An asparagine in a loop between two helices sits in the middle of this binding site, with aspartate and tyrosine on either side and a patch of hydrophobic residues nearby. It belongs to our target, a multidrug transporter from a Desulfobacteraceae bacterium, of which the sequence may be just one domain.

The target sequence: MEVNKADWKKFRNSLEMWRERYLKRKNNEIRAILGSKDLDETGKFWNIAEFQKTEIKKLRNCLDNYTRSNMTLHMALMKEYGMIDPEDIREFSVEMQKHIERIPFS

The starting binder, a nanobody: QVQLVESGGGLVQAGGSLRLSCVVSGSTLSGNLAGWYRQAPGKQRELVAAITSTGNLLYVDSVKGRFTISKDNAKKTVYLQMNSLKPEDTADYFCNLALYYYTGEEVWGQGTQVTVSS

Backbone model:
Amino acid sequence: MEVNKADWKKFRNSLEMWRERYLKRKNNEIRAILGSKDLDETGKFWNIAEFQKTEIKKLRNCLDNYTRSNMTLHMALMKEYGMIDPEDIREFSVEMQKHIERIPFS
Amino acid sequence: QVQLVESGGGLVQAGGSLRLSCVVSGSTLSGNLAGWYRQAPGKQRELVAAITSTGNLLYVDSVKGRFTISKDNAKKTVYLQMNSLKPEDTADYFCNLALYYYTGEEVWGQGTQVTVSS
Repeated sequence: MEVNKADWKKFRNSLEMWRERYLKRKNNEIRAILGSKDLDETGKFWNIAEFQKTEIKKLRNCLDNYTRSNMTLHMALMKEYGMIDPEDIREFSVEMQKHIERIPFS
Repeated sequence: QVQLVESGGGLVQAGGSLRLSCVVSGSTLSGNLAGWYRQAPGKQRELVAAITSTGNLLYVDSVKGRFTISKDNAKKTVYLQMNSLKPEDTADYFCNLALYYYTGEEVWGQGTQVTVSS
């Protein structure tokens, strides 16, 4: 559970890039809602509001309250929500990868 | 000053149950991430269960279905209900609070021993 110093440093240094990559994708989904031909302006506004409420909760779970002790929990959540992928996880030690696998969501 | 005090550990037969409590003073539970960790002799401390700041419950695979984490914000208490206990659950159990206001800041309790006999 106590992750090594190199993995902890890599995690902290990766957070901004992971967050921005995720949000770029989510902002594109908002642009798609705004461009919908099937929704009036009221529909667009409230669909975006509901979408953002869901995404704010995911962002908070992934990014709030992280510590070296709970780093694996945060990465497991990020994996579940699609903020990081297997390629991102492979950059970490094998021990770290195994710890993430022990936190199932099914 | 934030303090965590665990209780509820003890000796129990395999298949039995225990309920751990962690009383928090000097902080709220709201906004913070609460977790239970355990450390068996000769092993590293490991995550057991956590409640995120938004109320999501997370468990490691070895305890999912057997253990339940919960909290009472008014009583500032975090619980771990442990059912169907196995000898492999024998460990010191520690409460942890990851603080909202200071990134990377966390507080640990002193621990409570759980011993499961076969």

All structures here are computed, and the effect of each mutation is inferred from a predicted interface, not measured. Numbering runs sequentially along each chain, without any antibody scheme. Mutations are always in the binder, and each round is built on and compared with the running best, initially the starting design.

What happens when T52Y puts an aromatic ring into CDR2? The prediction is a large loss. The threonine rests against target N61 and hydrogen-bonds to it, whereas the tyrosine variant cannot be placed on the target with confidence. Tyrosine keeps a hydroxyl but holds it much farther out, so it is probably too long for this close contact.

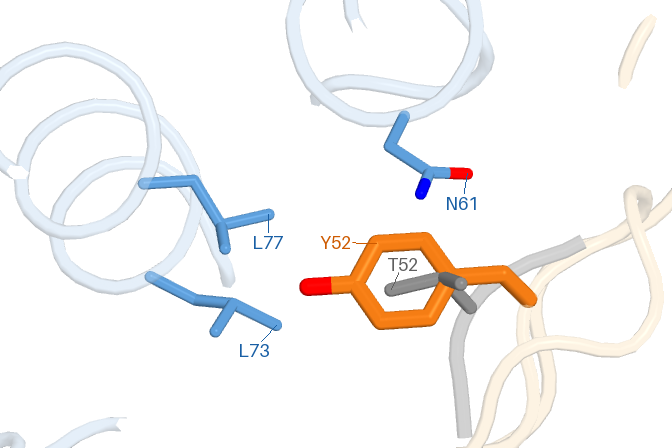
T52Y near target N61, L73 and L77, with the old side chain gray, the new one orange and target residues blue. The close-ups each come from a single predicted structure, whose polar contacts are dashed; the description keeps to bonds found in a majority of the models.

How does N56G, also in CDR2, compare? It is expected to reduce affinity sharply. The asparagine hydrogen-bonds to target Y81, and with glycine the model finds no reliable binding arrangement. Removing the side chain altogether may leave a gap and make the loop more flexible.

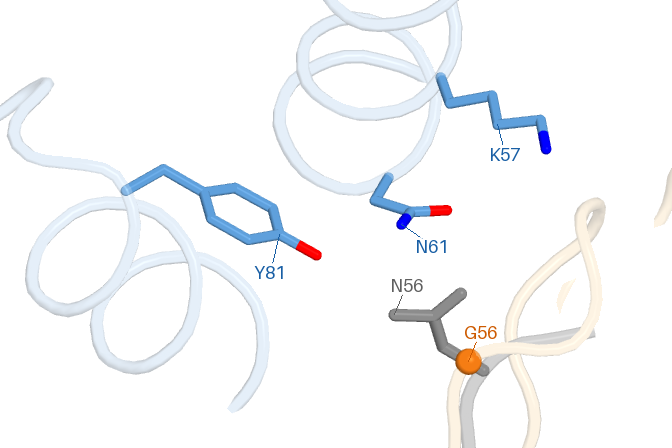
N56G with target K57, N61 and Y81.

What about L33I+T54G, spanning CDR1 and CDR2? The pair comes out far behind in the prediction. L33 lies against target N65, while T54 nestles among target K57, R60 and N61 and hydrogen-bonds to the last. The variant's placement is uncertain. Glycine cannot supply threonine's side-chain contacts, but isoleucine also moves a branch closer to the backbone, and either could be responsible.

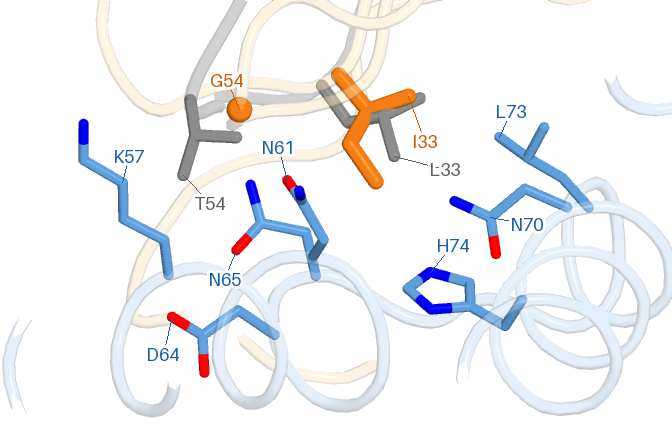
L33I+T54G among target K57, N61, N65 and L73.

Where does G31N in CDR1 leave us? It gives a poorer predicted binder. G31 hydrogen-bonds to target N65 through its backbone, which asparagine could in principle do too. Yet the variant has no dependable position on the target, and the contacts do not explain why.

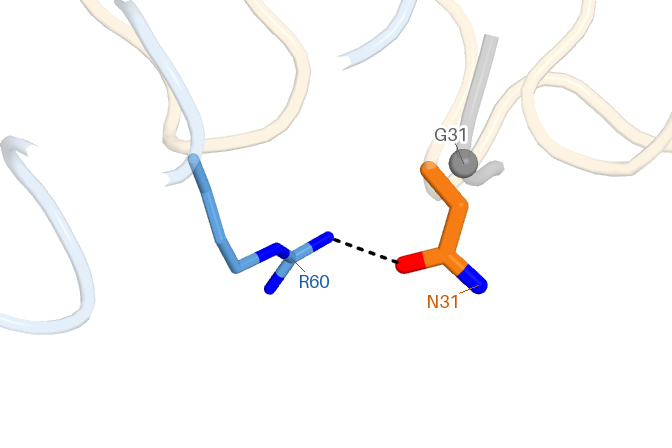
G31N beside target R60.

Suppose we try G31Y+E106N, changing CDR1 and CDR3 together? This is predicted to bind far worse. Besides the backbone bond from G31, the mutations put at stake the hydrogen bonds from E106 to target T67 and S69. No trustworthy complex emerges. Asparagine is shorter than glutamate and uncharged, so it may miss those partners, though the tyrosine could contribute too.

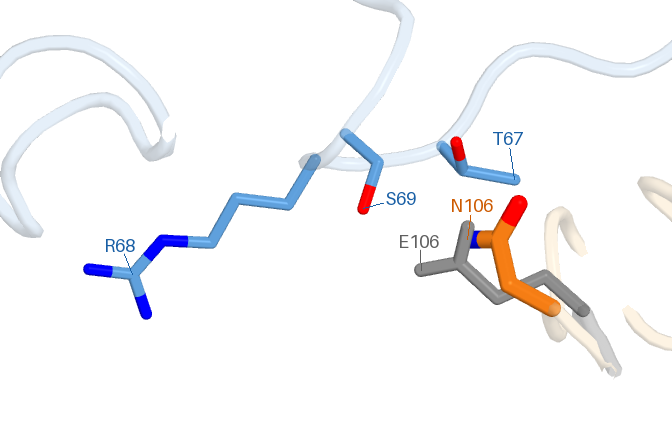
E106N, laid onto the earlier design's pose, with target T67, R68 and S69.

What do two positive charges, G104R+E106K, do in CDR3? They bring a large predicted loss. G104 makes a backbone-to-backbone hydrogen bond with target Y66, close to where E106 holds T67 and S69. The variant fails to dock convincingly. Arginine may crowd this close approach, and lysine cannot accept hydrogen bonds as glutamate does.

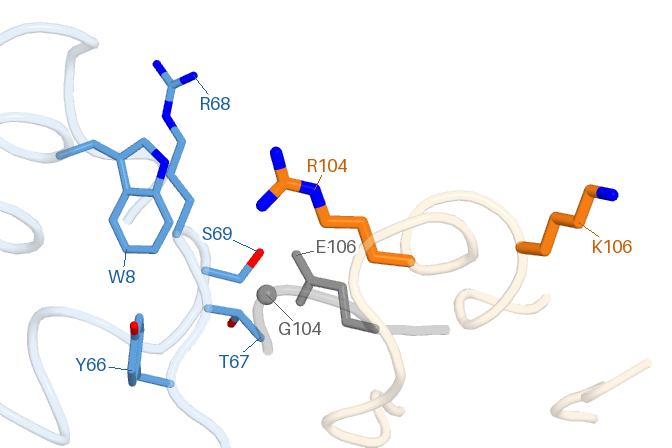
G104R+E106K, laid onto the earlier design's pose, near target W8, Y66, T67 and S69.

How does T52N+L99S fare? It is a much poorer predicted binder. T52 is bonded to target N61, while L99 in CDR3 only grazes target N65, and the model cannot settle on a complex once both are replaced. Asparagine may present its polar atoms in the wrong geometry, or the leucine may help shape its own loop.

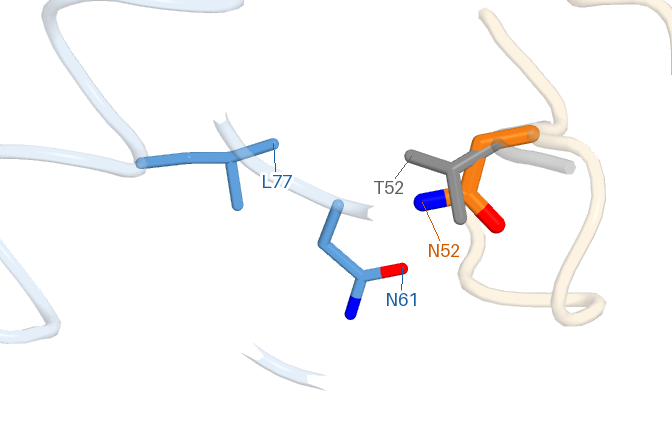
T52N with target N61 and L77.

What follows from exchanging two CDR3 tyrosines in Y101R+Y102G? The pair is expected to enhance affinity and becomes the running best. Neither position touches the target consistently, before or after, so direct contacts do not explain the gain. Perhaps shedding the rings lets the loop turn more comfortably, but the two mutations cannot be credited separately.

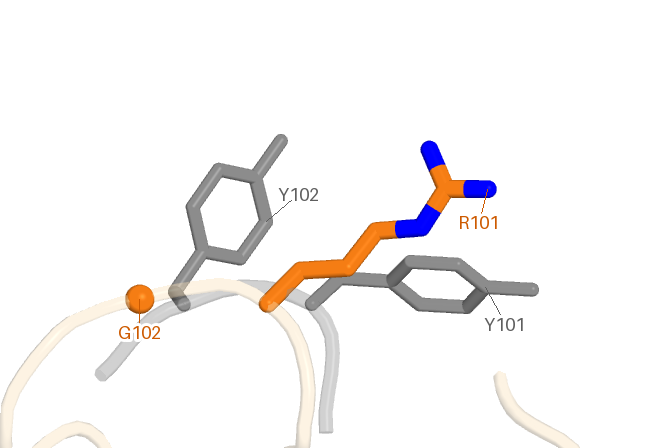
Y101R+Y102G, with no target residue close enough to be drawn.

And A98G+Y100L, just before that stretch? These come out far behind in the prediction. A98 sits against target N65 and hydrogen-bonds to it through the backbone, while Y100 brushes target D64 and N65. The new complex is too uncertain to read. Losing alanine's methyl group could loosen the loop, and losing the ring could remove internal support.

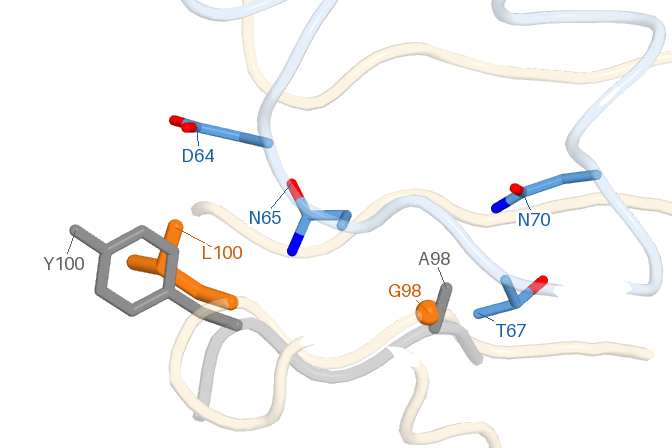
A98G+Y100L near target D64, N65, T67 and N70.

What does CDR2 make of T52S+N56F? The result is a predicted loss, though here we can inspect the complex. Serine keeps the hydrogen bond to target N61 but gives up threonine's snug contact. Phenylalanine trades the bond to target Y81 for contact with N61 and L77, and binder D61 no longer rests against target R102. The missing methyl or the bulky ring may disturb the fit; new hydrophobic contact alone does not guarantee a gain.

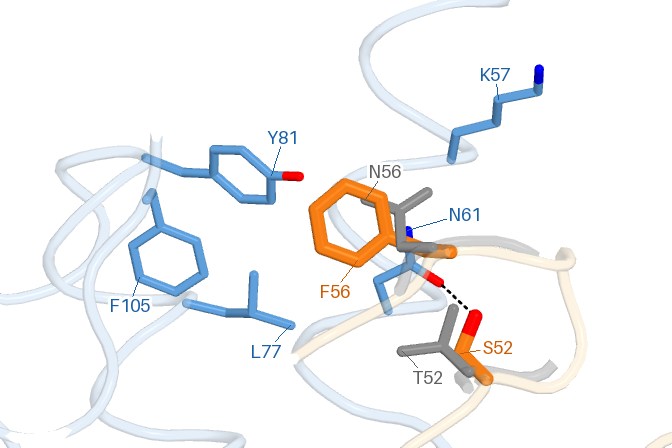
T52S+N56F with target K57, N61, L77 and Y81.

What should we expect of L33P+Y100L? The model predicts much weaker binding. Both original residues lie by target N65, L33 firmly and Y100 lightly, and the variant has no convincing placement. Proline removes a backbone hydrogen-bond donor and could distort CDR1. However, Y100L was also in the losing pair with A98G, so it may be at fault.

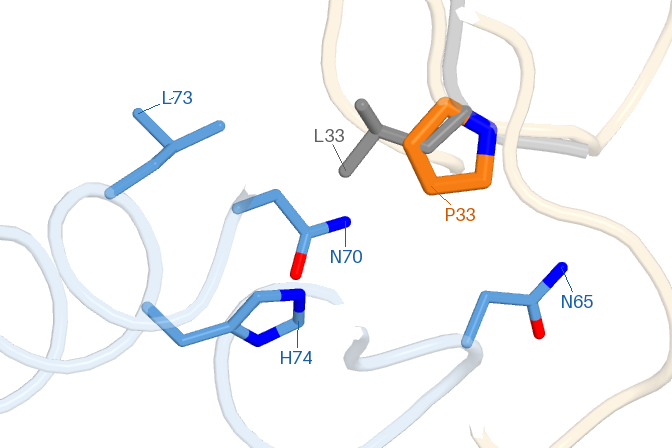
L33P near target N65, N70, L73 and H74.

Now move the acid along CDR3 with G104E+E106S: what happens? Affinity is expected to fall steeply. In the running best, G104 only skims target Y66 and T67, while E106 still bonds to T67 and S69. The variant's binding mode is unresolved. Serine probably lacks glutamate's reach, and a carboxylate two residues away need not be able to stand in.

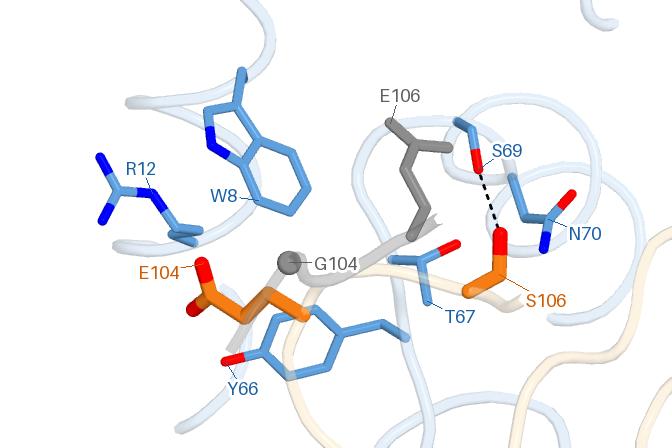
G104E+E106S with target W8, R12, Y66, T67 and S69.

How does valine do at position 56, in N56V? It brings a large predicted gain and becomes the running best. The hydrogen bond to target Y81 disappears, leaving only light contact with target K57, N61, L77 and Y81, while binder L58 gains contact with target I103. That bond is therefore dispensable. A compact, branched, nonpolar side chain may steady CDR2 at the edge of the hydrophobic patch, which would fit the losses with glycine and with the pair containing phenylalanine.

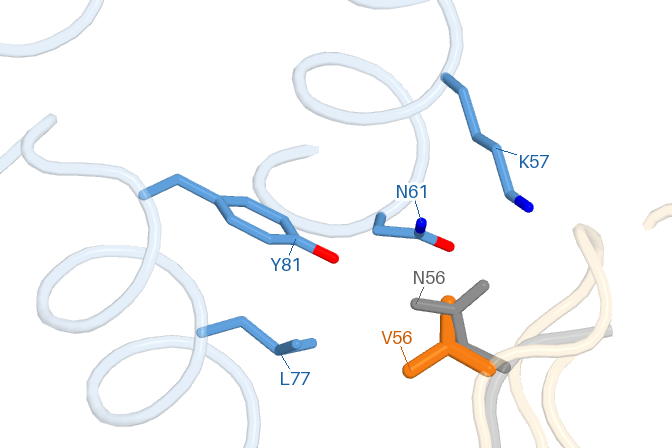
N56V among target K57, N61, L77 and Y81.

What comes of G31F+L33Q in CDR1? Predicted binding is about the same, and the running best stays. Phenylalanine preserves the backbone bond to target N65, so position 31 need not be glycine. Glutamine keeps the contact with N65 and adds hydrogen bonds to target N70 and H74. Elsewhere, binder L47 gains contact with target I103, while binder K64 loses its bond to the backbone of target S106. The new polar bonds may only repay the cost of taking those groups out of water.

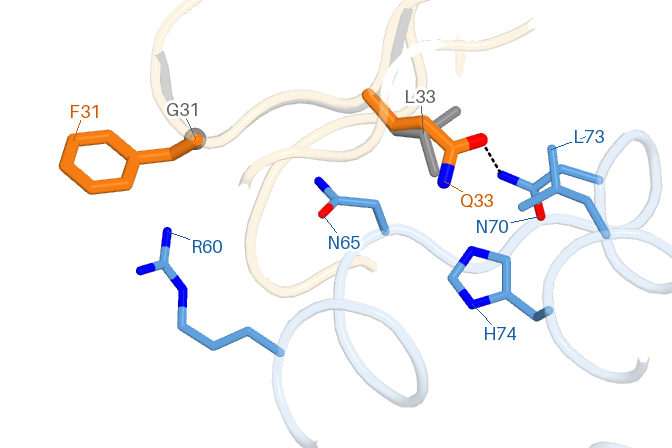
G31F+L33Q with target R60, N65, N70 and H74.

What is the effect of Y59M+E106H? The pair is predicted to bind far worse. Y59, in CDR2, lightly touches target R102, I103 and P104, and E106 holds target T67 and S69. No reliable complex is found. Histidine is polar but lacks the flexible carboxylate. Every replacement of E106 so far accompanies a large predicted loss, which points to that residue, although each comes with a second mutation.

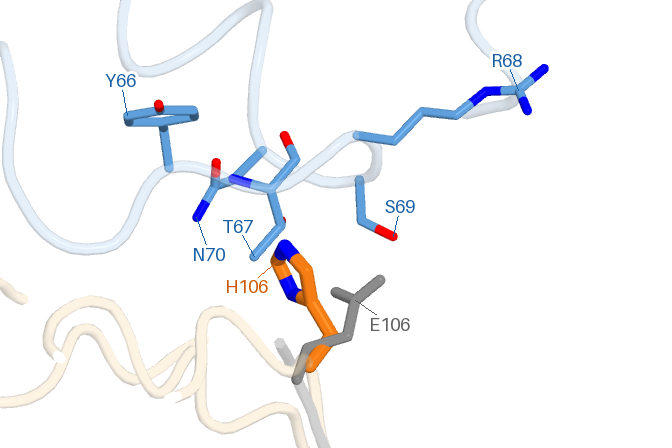
E106H, laid onto the earlier design's pose, near target Y66, T67, S69 and N70.

Where does T103E+G104A take CDR3? It comes out ahead in the prediction and is the new running best. Both old residues make only glancing contact. Now E103 lies against target W8 and Y66, while A104 touches target N65 and bonds backbone to backbone with Y66. The backbones of binder Y100 and G102 gain bonds to target N65 and D64 respectively, A98 loses its bond to N65, and binder A50 meets target L73. CDR3 seems to settle more closely along the target loop, an effect we can assign only to the pair.

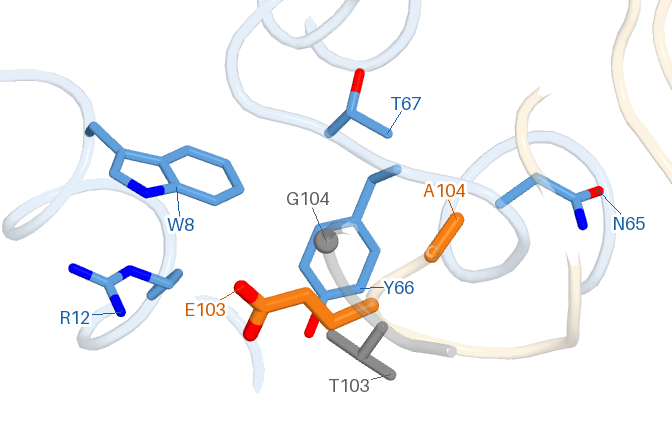
T103E+G104A with target W8, R12, N65, Y66 and T67.

How about L33R+Y59S? This gives a large predicted loss. L33 contacts target N65, Y59 grazes the target's R102 to P104 stretch, and the variant cannot be positioned with any assurance. Arginine may be too long and charged for a spot that accepts leucine or glutamine. Serine also removes a ring that could support CDR2, so the cause stays open.

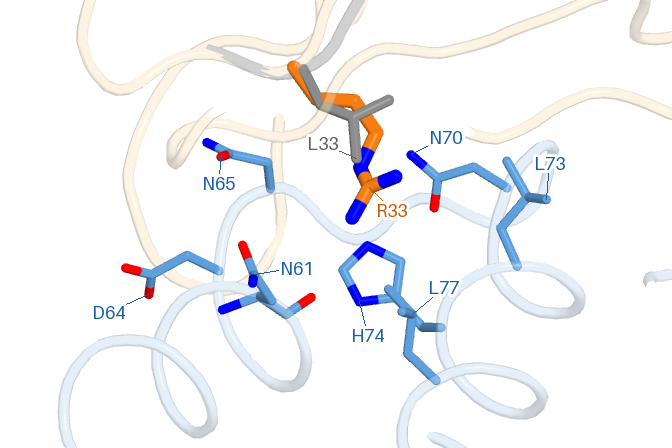
L33R among target N61, D64, N65, N70 and L73.

Does G102N in CDR3 make a difference? The prediction is essentially unchanged, and the running best stands. Asparagine retains glycine's backbone hydrogen bonds to target D64, N65 and Y66. Both residues readily adopt turn conformations, and the side chain adds no contact, which may explain the tie.

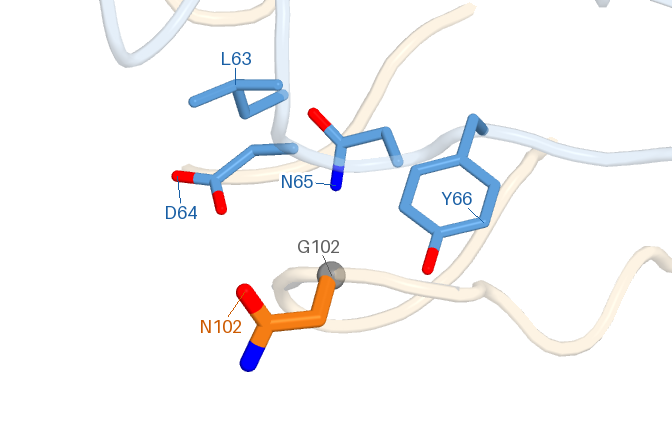
G102N beside target L63, D64, N65 and Y66.

The best design overall carries N56V+Y101R+Y102G+T103E+G104A. It has a confidently modelled interface and is predicted to bind far better than the starting nanobody.

Its sequence: QVQLVESGGGLVQAGGSLRLSCVVSGSTLSGNLAGWYRQAPGKQRELVAAITSTGVLLYVDSVKGRFTISKDNAKKTVYLQMNSLKPEDTADYFCNLALYRGEAEEVWGQGTQVTVSS

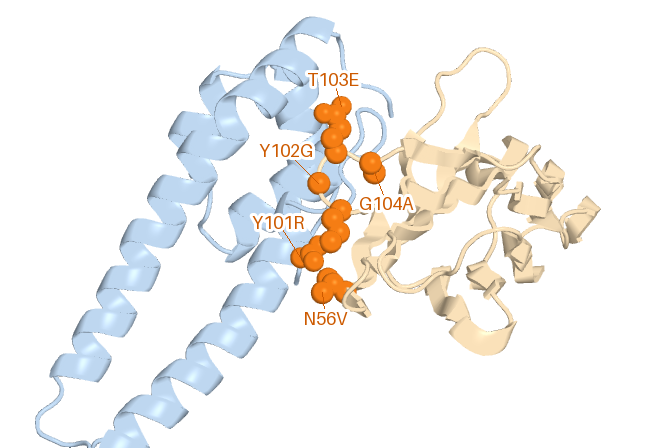
The whole final complex, with the target pale blue, the binder pale orange and the side chains that differ from the start as orange spheres.

So what does this target want from a binder? The predictions favor a CDR3 that follows the target loop from D64 to S69, bonding largely through the backbone. That suggests glycine or asparagine at binder position 102, glutamate paired with alanine at 103 and 104, and glutamate at 106 for target T67 and S69. In the final model, binder R101 also forms a salt bridge with target D64, though it lies near the like charge of target R60. Binder G31, L33, A98 and Y100 help surround target N65.

In CDR2, the predictions favor short threonines at 52 and 54 against target N61, and a compact nonpolar valine at 56. Binder L47, A50 and L58 together cover the hydrophobic patch of target L73, L77, I103 and F105. These three are never varied, nor are the framework residues Y37 and W108 that flank target S69, so their roles rest on the modelled contacts alone.

The clearest things to avoid are tyrosine at 52, glycine at 56 and asparagine at 31, each a predicted loss on its own. Paired mutations also caution against replacing E106, Y59 or Y100, putting long charged residues at 104, or using isoleucine, proline or arginine at 33. Overall, the predictions favor a close fit of the loops over simply adding side-chain hydrogen bonds or bulk.